# Reshaping a minibinder against a PRC-barrel protein

The surface covered by this minibinder consisted mostly of loops, with exposed aromatic side chains bordered by charged ones. It belonged to a PRC-barrel domain-containing protein from Bacillaceae.

Target sequence: MLHNMKELSSYDILATDGSIGTVHDLLIDDKYWTVRYLVVDTMKWLPGRKVLISPMSINDFDFVNGNVALSLTKEMIKNSPSIEADFPVSKKYEIEYNKYFGLRPYWSGERTWGSYFYPTELARVPVENDEIVGEVEDPESSNLRSFKAISGYGIEAKDGDIGHVENFVINDETWNVRYLVVDTKNWWPGKHVLVSPHWINYISWVDKVVRIDLSRDTIKNGPEYDPNQSISKEFEDEIFTKYDKDRPWFWY

Starting binder: MTLEEFLEFLFKKLELAEEALLKELEKAKDPEEAEELIEEFFEFVEMFIEYKFKRFERQQRREEQQ

Predicted starting complex, target first:
């Protein structure tokens, strides 16, 4: 099922023994465009603290009751490695995180989740102590980007600006960013469009700009997105047809 | 969802993925690259089937406990 950040932030995050808070932000892998952590605001439970939750620790989405059920206790989350507010999440931190929770690193294979496409399948693989450390080239590096930091980045088509990043659409099975939601601002007033991360040619982190492999005319001749409606198969088919783009075979 | 409806959904998704694979195979430069793509696709299909069945069975058990 597909979710935007508004929907995700409305869900209560449940440990096995009670609520821990709500989604505040996402940390996204900038190579695979995959959510690697939920940044959870613990609200009154752990005042002033945010905690990271891997999708590998999610048991279920309960859309009827608006809950995300974890496989973790509140005690396990409370004692997890702390994040520093002013410091990016490094590979070194991620190694400590995985070691603490007994998780196999998502970067341990050639797919988005180790050797798998789903975090739940990687979570079932037993962790051997030797495997956690052996494949990190630079422990001080960070490949994680904040959704809140990317929100507001400019979007440039081949032939000019079209607006800015307003939101993400996330697949709750793979945790891939399915689409960027673009607010087209004055160029196409009051409209939103969906852009796949697969169409990104270039990101300037310094200039805060995302350049995409589409023309402005192509986008304007395509479908507009209504943020208040679910994304249907027919709507996705129209996007790819109008934009003359192919879907990868693992998109489905 | 019934088992029949689930199987229709599953095979519809696999058909779409196969169509996308065939387009990628048109870009393969030699038979070895084509074989690698096909092997990768079948590894995905195995993982996809396993994941979807586990999720379907979990949902069925939840409905039976009502």
């Amino acid at each position: 099922m597909l979710h935007n950040m508004k929907e995700l932030s409305s869900y209560d995050i449940l440990a096995t023994d009670g609520s821990i808070g709500t989604v505040h932000d996402l940390l996204i892998d900038d190579k695979y465009w995959t959510v690697r952590y939920l940044v959870v605001d613990t609200m009154k439970w752990l005042p002033g603290r945010k905690v990271l939750i891997s999708p590998m620790s999610i048991n279920d989405f309960d859309f009827v009751n608006g809950n995300v059920a974890l496989s973790l206790t509140k005690e396990m989350i409370k004692n997890s490695p702390s994040i520093e507010a002013d410091f990016p999440v490094s590979k070194k931190y991620e190694i400590e995180y995985n070691k603490y929770f007994g998780l196999r690193p998502y970067w341990s294979g050639e797919r988005t989740w180790g050797s798998y496409f789903y975090p739940t399948e990687l979570a079932r693989v037993p962790v051997e102590n030797d495997e956690i450390v052996g494949e990190v080239e630079d422990p001080e590096s960070s490949n994680l980007r904040s959704f809140k930091a990317i929100s507001g980045y400019g979007i440039e088509a081949k032939d000019g600006d079209i607006g800015h990043v307003e939101n993400f659409v996330i697949n709750d099975e793979t945790w891939n960013v399915r689409y960027l939601v673009v607010d087209t601002k004055n160029w196409w007033p009051g409209k939103h469009v969906l852009v796949s991360p697969h169409w990104i040619n270039y990101i300037s982190w310094v200039d805060k700009v995302v350049r995409i492999d589409l023309s402005r005319d192509t986008i304007k001749n395509g479908p507009e997105y209504d943020p208040n409606q679910s994304i249907s198969k027919e709507f996705e088919d129209e996007i790819f047809t109008k934009y003359d783009k192919d879907r990868p075979w693992f998109w489905y | 969802m019934t088992l029949e409806e689930f199987l229709e959904f599953l095979f519809k998704k696999l058909e779409l993925a196969e169509e996308a694979l065939l387009k990628e195979l048109e870009k393969a430069k030699d038979p070895e690259e084509a074989e690698e793509l096909i092997e990768e696709f079948f590894e995905f299909v195995e993982m996809f089937i396993e994941y979807k069945f586990k999720r379907f069975e979990r949902q069925q058990r939840r409905e039976e406990q009502q």

Structures and binding outcomes alike came from a model's assessment of each variant, not from measurement.

The 66-residue binder met the target with two helices. Helix 1 lay against target W249 and Y252, while helix 2 ran from target R111 and W249 across F117 and Y118 toward E173 and D60. Each candidate was made from the incumbent, the best design so far, and compared with it.

## 1. F41->E, E43->Q and R55->Y

Together, these helix 2 changes were predicted to be tolerated, and the starting design remained the incumbent. Position 41 traded packing against target W249 for a hydrogen bond, while positions 43 and 55 gave up salt bridges to target R111 and E173. New contacts from binder K13 and A17 may have compensated.

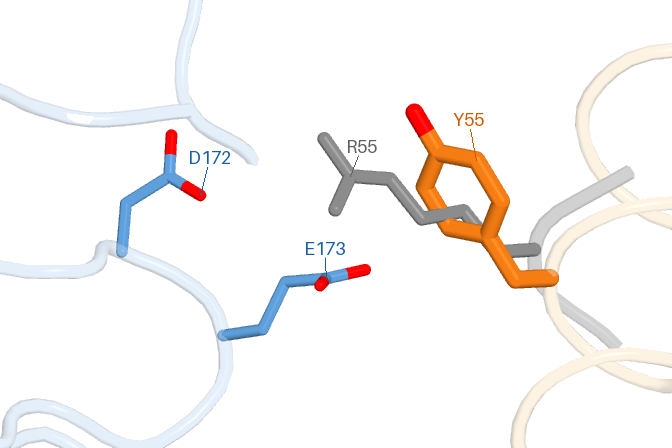
R55->Y, with the old side chain in gray, the new one in orange, and target D172 and E173 in blue. The close-ups each come from a single predicted structure, whose polar contacts are dashed; only those that persist from model to model count as bonds in the text.

## 2. F42->I, Y51->V and K52->R

This candidate left predicted binding about the same and was not kept. Position 42 had no lasting target contact in either form. The smaller valine still reached target Y118 and E173, and arginine preserved lysine's salt bridge to E173, which may explain the tolerance.

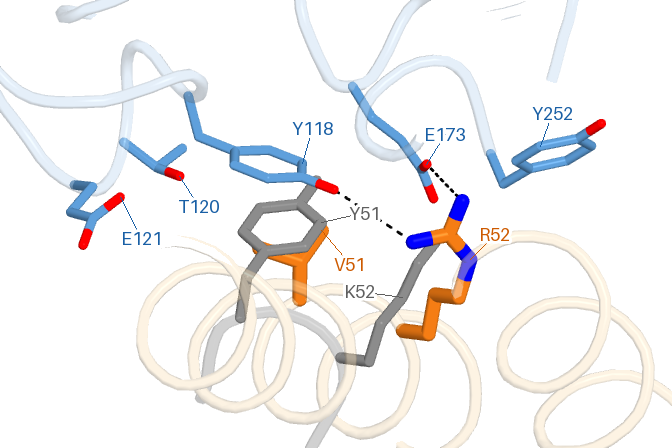
Y51->V and K52->R beside target Y118, E173 and Y252.

## 3. E40->Y, F44->M and F48->W

The calculation disfavored this combination. Binder E40 had paired with target R111, F44 had nestled against target F117, W249 and F250, and F48 had grazed target Y118 and Y252. The new binder could not be placed reliably, so its contacts offered no explanation and no single change could be blamed.

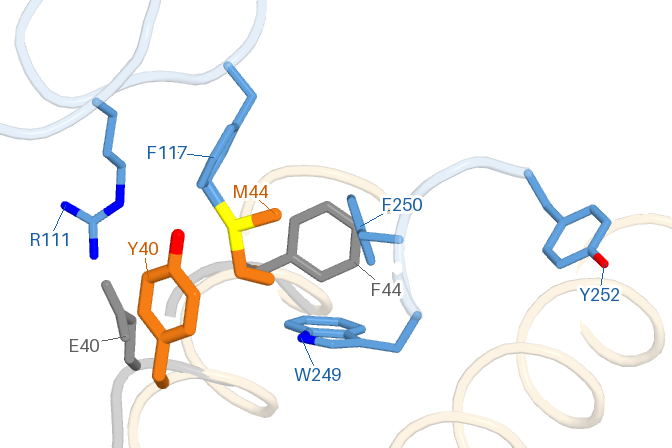
F44->M and E40->Y with target R111, F117, W249 and F250.

## 4. F41->K

Lysine at position 41 was predicted to be damaging. The phenylalanine had rested against target W249, but the candidate's placement was uncertain. Losing the ring seems an incomplete explanation, since glutamate had been tolerated here alongside other changes in candidate 1.

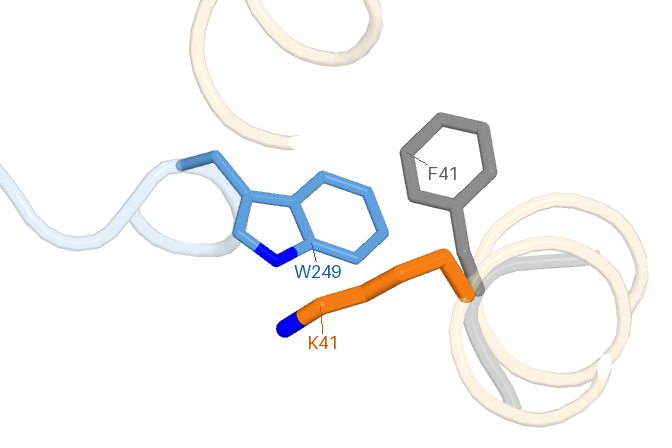
F41->K next to target W249.

## 5. L16->G

Removing this helix 1 side chain was neutral in the calculation, and the incumbent stayed. Leucine's packing against target Y252 gave way to a hydrogen bond from the glycine backbone, perhaps an even exchange. Binder K23 also lost its salt bridge to target D246.

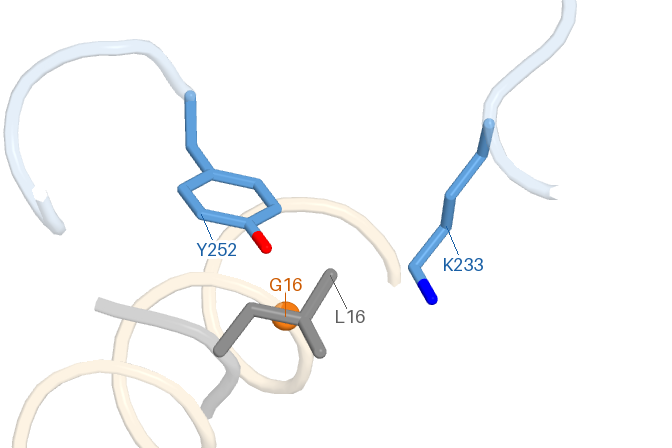
L16->G near target K233 and Y252.

## 6. K54->Q

Glutamine was predicted to be tolerated at this helix 2 site but was not adopted. Lysine had sat near the similarly charged target R124. Glutamine only brushed that residue, which now paired with binder E50, so relieving the repulsion apparently brought no net benefit.

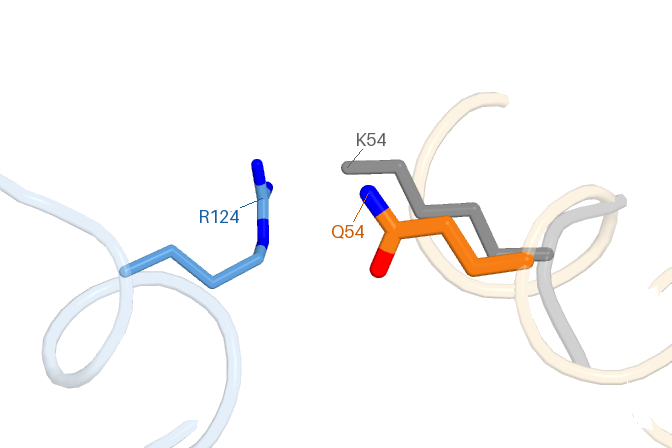
K54->Q beside target R124.

## 7. K54->R

With arginine at the same site, the design was predicted to bind more tightly and became the incumbent. The positive charge remained near target R124, but arginine packed against that residue and formed a salt bridge with target E121. Its longer reach and flat guanidinium group plausibly allowed both.

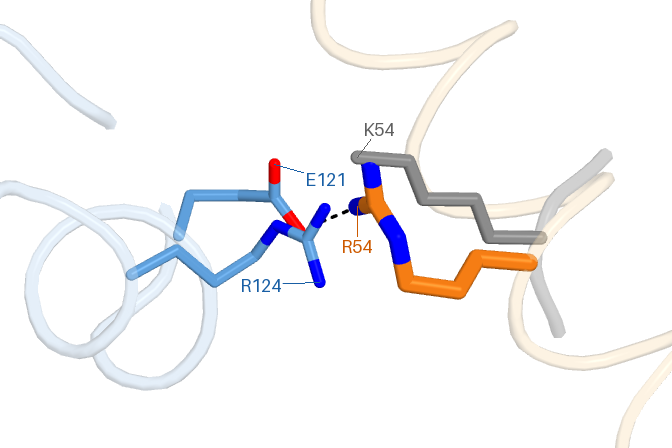
K54->R with target E121 and R124.

## 8. Y51->L

This change gave a poorer predicted binder. Tyrosine had spanned target Y118, E121 and E173, whereas leucine held only Y118. Lost coverage may have mattered more than aromaticity, because the valine tolerated in candidate 2 had still touched target E173.

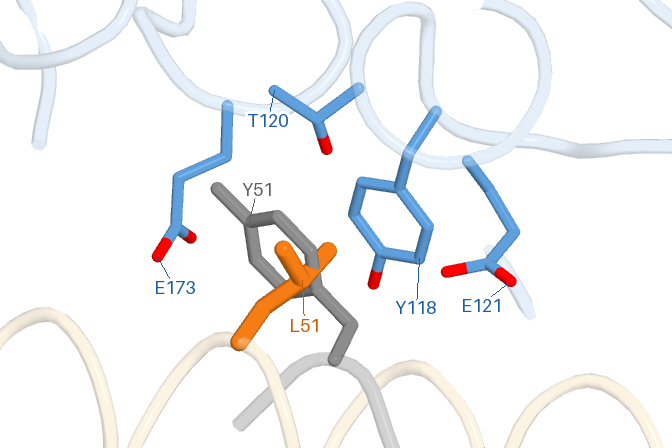
Y51->L among target Y118, T120, E121 and E173.

## 9. R62->K

The calculation had no clear preference here, so arginine stayed. Near the end of helix 2, either side chain formed a salt bridge with target D60, suggesting that either positive group could serve.

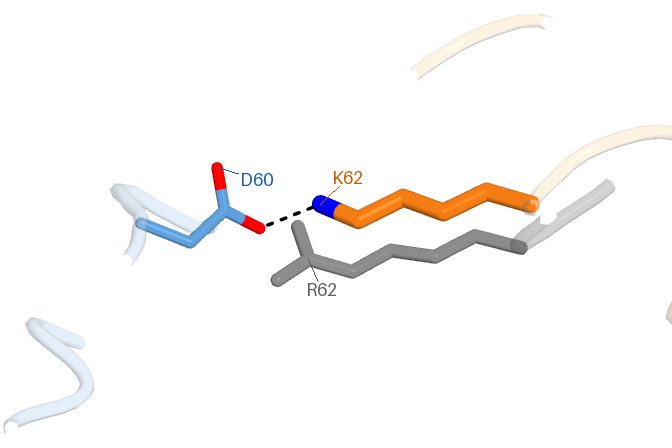
R62->K next to target D60.

## 10. L21->F

Phenylalanine in helix 1 was predicted to be advantageous and was carried forward. Like leucine, it lay against target W249, and binder E24 now packed there too. A broad aromatic ring may have complemented the tryptophan better than a branched chain.

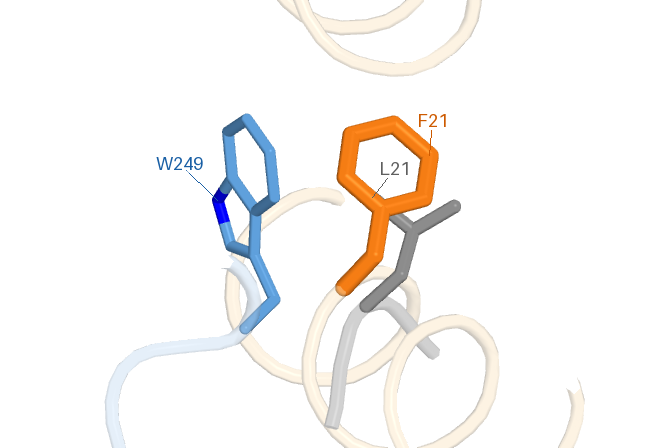
L21->F beside target W249.

## 11. R54->M

The methionine candidate was expected to be a weaker binder. It made only glancing contact with target T120, giving up arginine's salt bridge to target E121 and its packing against R124. Lysine and glutamine had also lacked those interactions, supporting them as the source of arginine's advantage.

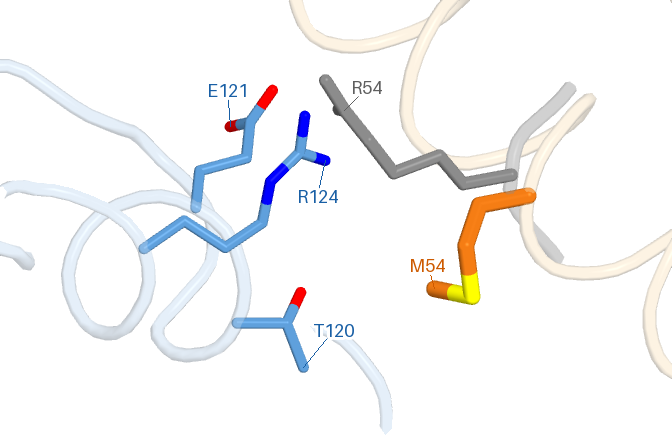
R54->M with target T120, E121 and R124.

## 12. A20->S, E43->T and M47->E

These changes were favored by the calculation, and all entered the incumbent. Binder S20 kept alanine's contact with target W249 and added a hydrogen bond to the backbone of target R247. Position 43 exchanged its salt bridge with target R111 for packing.

Binder E47 retained methionine's contacts with target Y116 and F117, extended to Y118 and E121, and hydrogen-bonded to the backbone of F117 and Y118. A carboxylate can accept hydrogen bonds from a loop's exposed amides, a plausible benefit, although no change was tested alone.

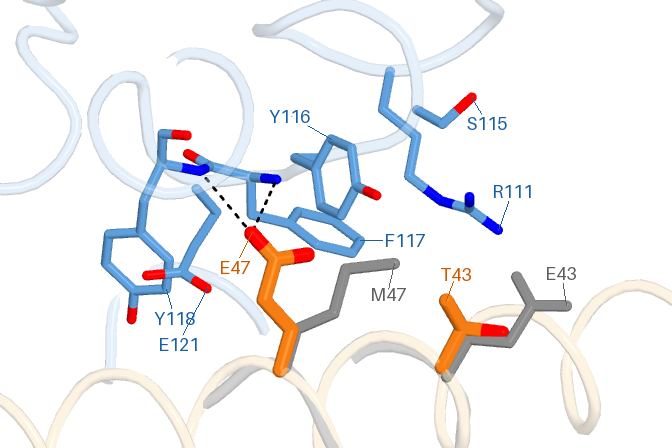
M47->E and E43->T with target R111, Y116, F117 and Y118.

## 13. K13->D, A17->S and E40->D

A better predicted binder resulted, and it replaced the incumbent. Where binder K13 had scarcely reached target Y252, aspartate paired with target K233. Binder S17 stayed against target Y252 and added a hydrogen bond to the backbone of W249. The shorter acid at position 40 kept its contacts with target R111 and W249 while gaining F117. Any of these could have contributed.

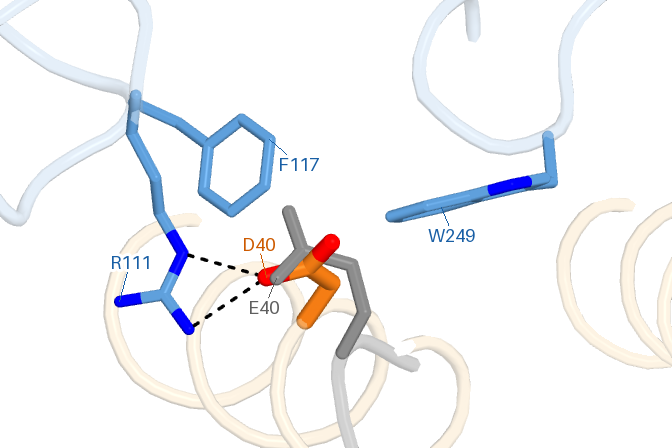
E40->D among target R111, F117 and W249.

## 14. F48->L

With leucine in this helix 2 position, the design was predicted to bind more weakly. Leucine kept contact with target Y252 and added Y118, but binder L16, S17 and S20 lost interactions with Y252 as other residues gained them. Phenylalanine may have helped hold that terminal tyrosine against helix 1.

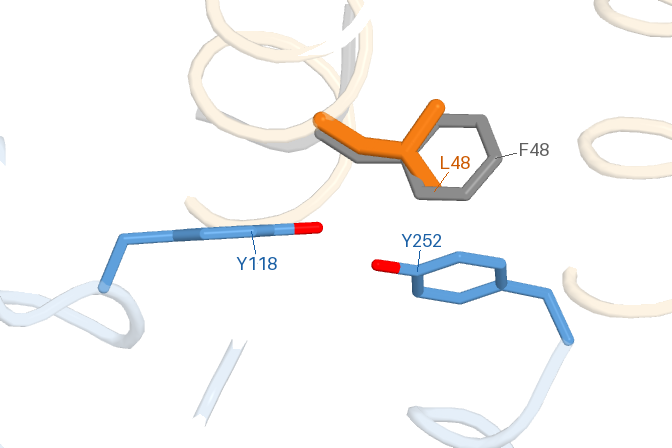
F48->L beside target Y118 and Y252.

## 15. L16->G, A28->V and K52->R

This candidate was expected to be a stronger binder and became the incumbent. Glycine again replaced packing with a backbone hydrogen bond to target Y252, while loop position 28 made no persistent target contact. Binder R52 kept the salt bridge to target E173, packed against it, and hydrogen-bonded to the backbone of target Y252.

L16->G and K52->R had each appeared in a neutral candidate, so their value may have depended on each other or on the surrounding changes.

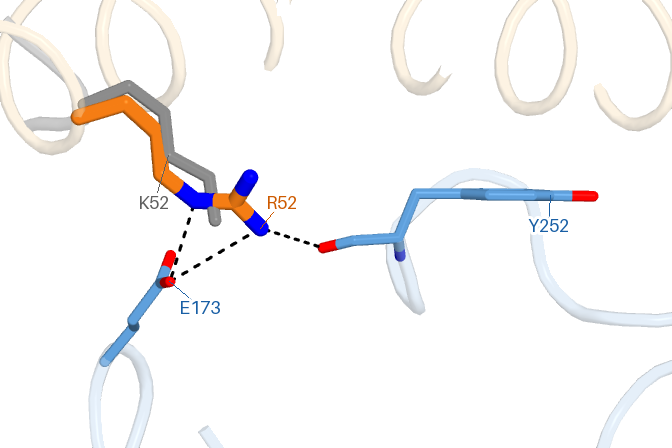
K52->R with target E173 and Y252.

## 16. E24->D, F44->Y and E47->I

The calculation strongly disfavored this set. Position 24 lost its hydrogen bond to target W249 and put a negative charge near target D246. Binder Y44 lost contact with target Y118, though it gained a hydrogen bond to the backbone of Y252. Isoleucine at position 47 still touched the target's aromatic loop but could not supply glutamate's hydrogen bonds. The cost may have been shared among the changes.

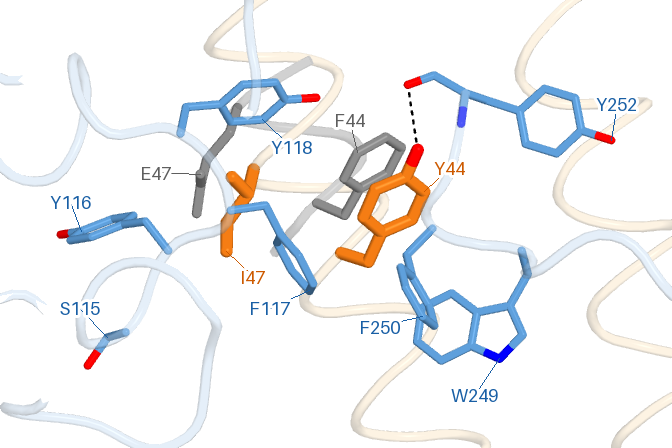
F44->Y and E47->I amid target Y116, F117, Y118, W249, F250 and Y252.

## 17. S17->A, Y51->V and R55->S

Together these changes were predicted to be damaging. Alanine removed serine's hydrogen bond to the backbone of target W249, and position 55 lost both its contact with target F63 and its salt bridge to D172. Valine still touched target Y118 and E173. Lost polar contacts were a plausible cause, although replacing binder R55 had been tolerated in candidate 1.

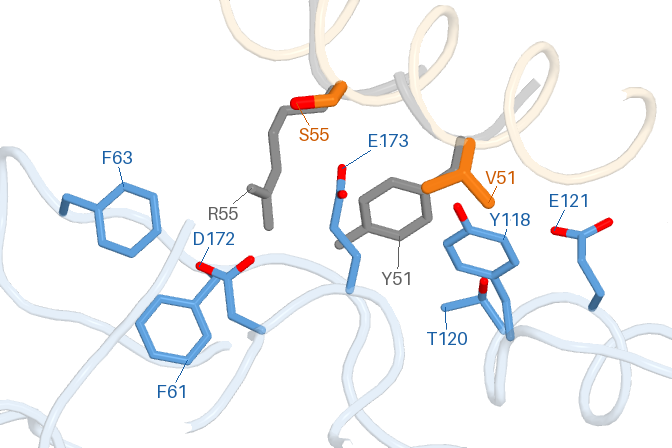
Y51->V and R55->S near target F63, Y118, D172 and E173.

## 18. E47->S, E50->R and Y51->R

This combination gave a far poorer predicted binder. Binder S47 hydrogen-bonded to target E121 but no longer to the backbone of F117 and Y118. Reversing the charge at position 50 turned a salt bridge with target R124 into a likely repulsion. A new salt bridge from binder R51 to target E173 apparently could not compensate.

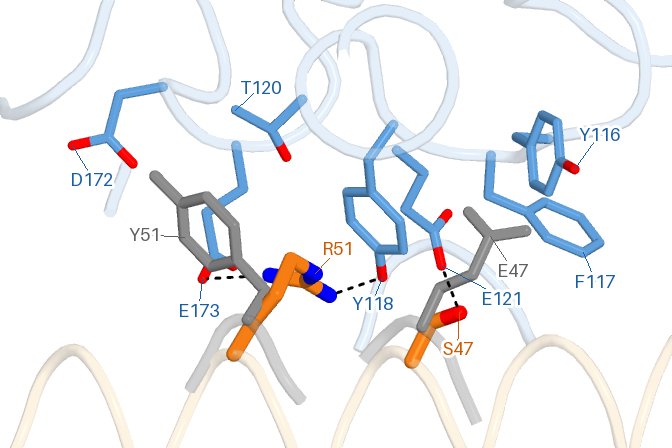
E47->S and Y51->R with target F117, Y118, E121 and E173.

## What the predictions favored

Candidate 15 was the best overall, a far better predicted binder than the starting design, with a confidently modelled interface. It carried K13->D, L16->G, A17->S, A20->S, L21->F, A28->V, E40->D, E43->T, M47->E, K52->R and K54->R.

Final binder: MTLEEFLEFLFKDLEGSEESFLKELEKVKDPEEAEELIEDFFTFVEEFIEYRFRRFERQQRREEQQ

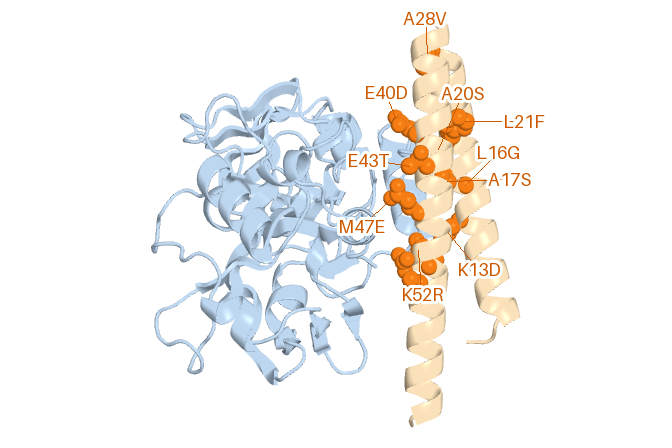
The final complex, with the target in pale blue, the binder in pale orange, and side chains that differ from the start as orange spheres.

The predictions favored aromatic packing surrounded by well-placed polar groups. Binder F21, F41 and F44 lay against target W249, and phenylalanine was preferred to leucine at position 48. Small residues at binder positions 16, 17 and 20 supplied hydrogen bonds to the target's terminal loop, while glutamate at 47 engaged the backbone of target F117 and Y118. Position 51 appeared to need enough reach to touch both target Y118 and E173.

Around this core, the favored design paired acids at binder positions 13, 40 and 50 with target K233, R111 and R124, and arginines at 52, 54, 55 and 62 with target E173, E121, D172 and D60. Lysine served about as well at 62, but not at 54.

As single changes, the predictions argued against lysine at 41, leucine at 48 or 51, and methionine at 54. The largest predicted losses came from combinations that both removed binder E47 and brought like charges together across the interface, a pairing to avoid even though neither effect was isolated.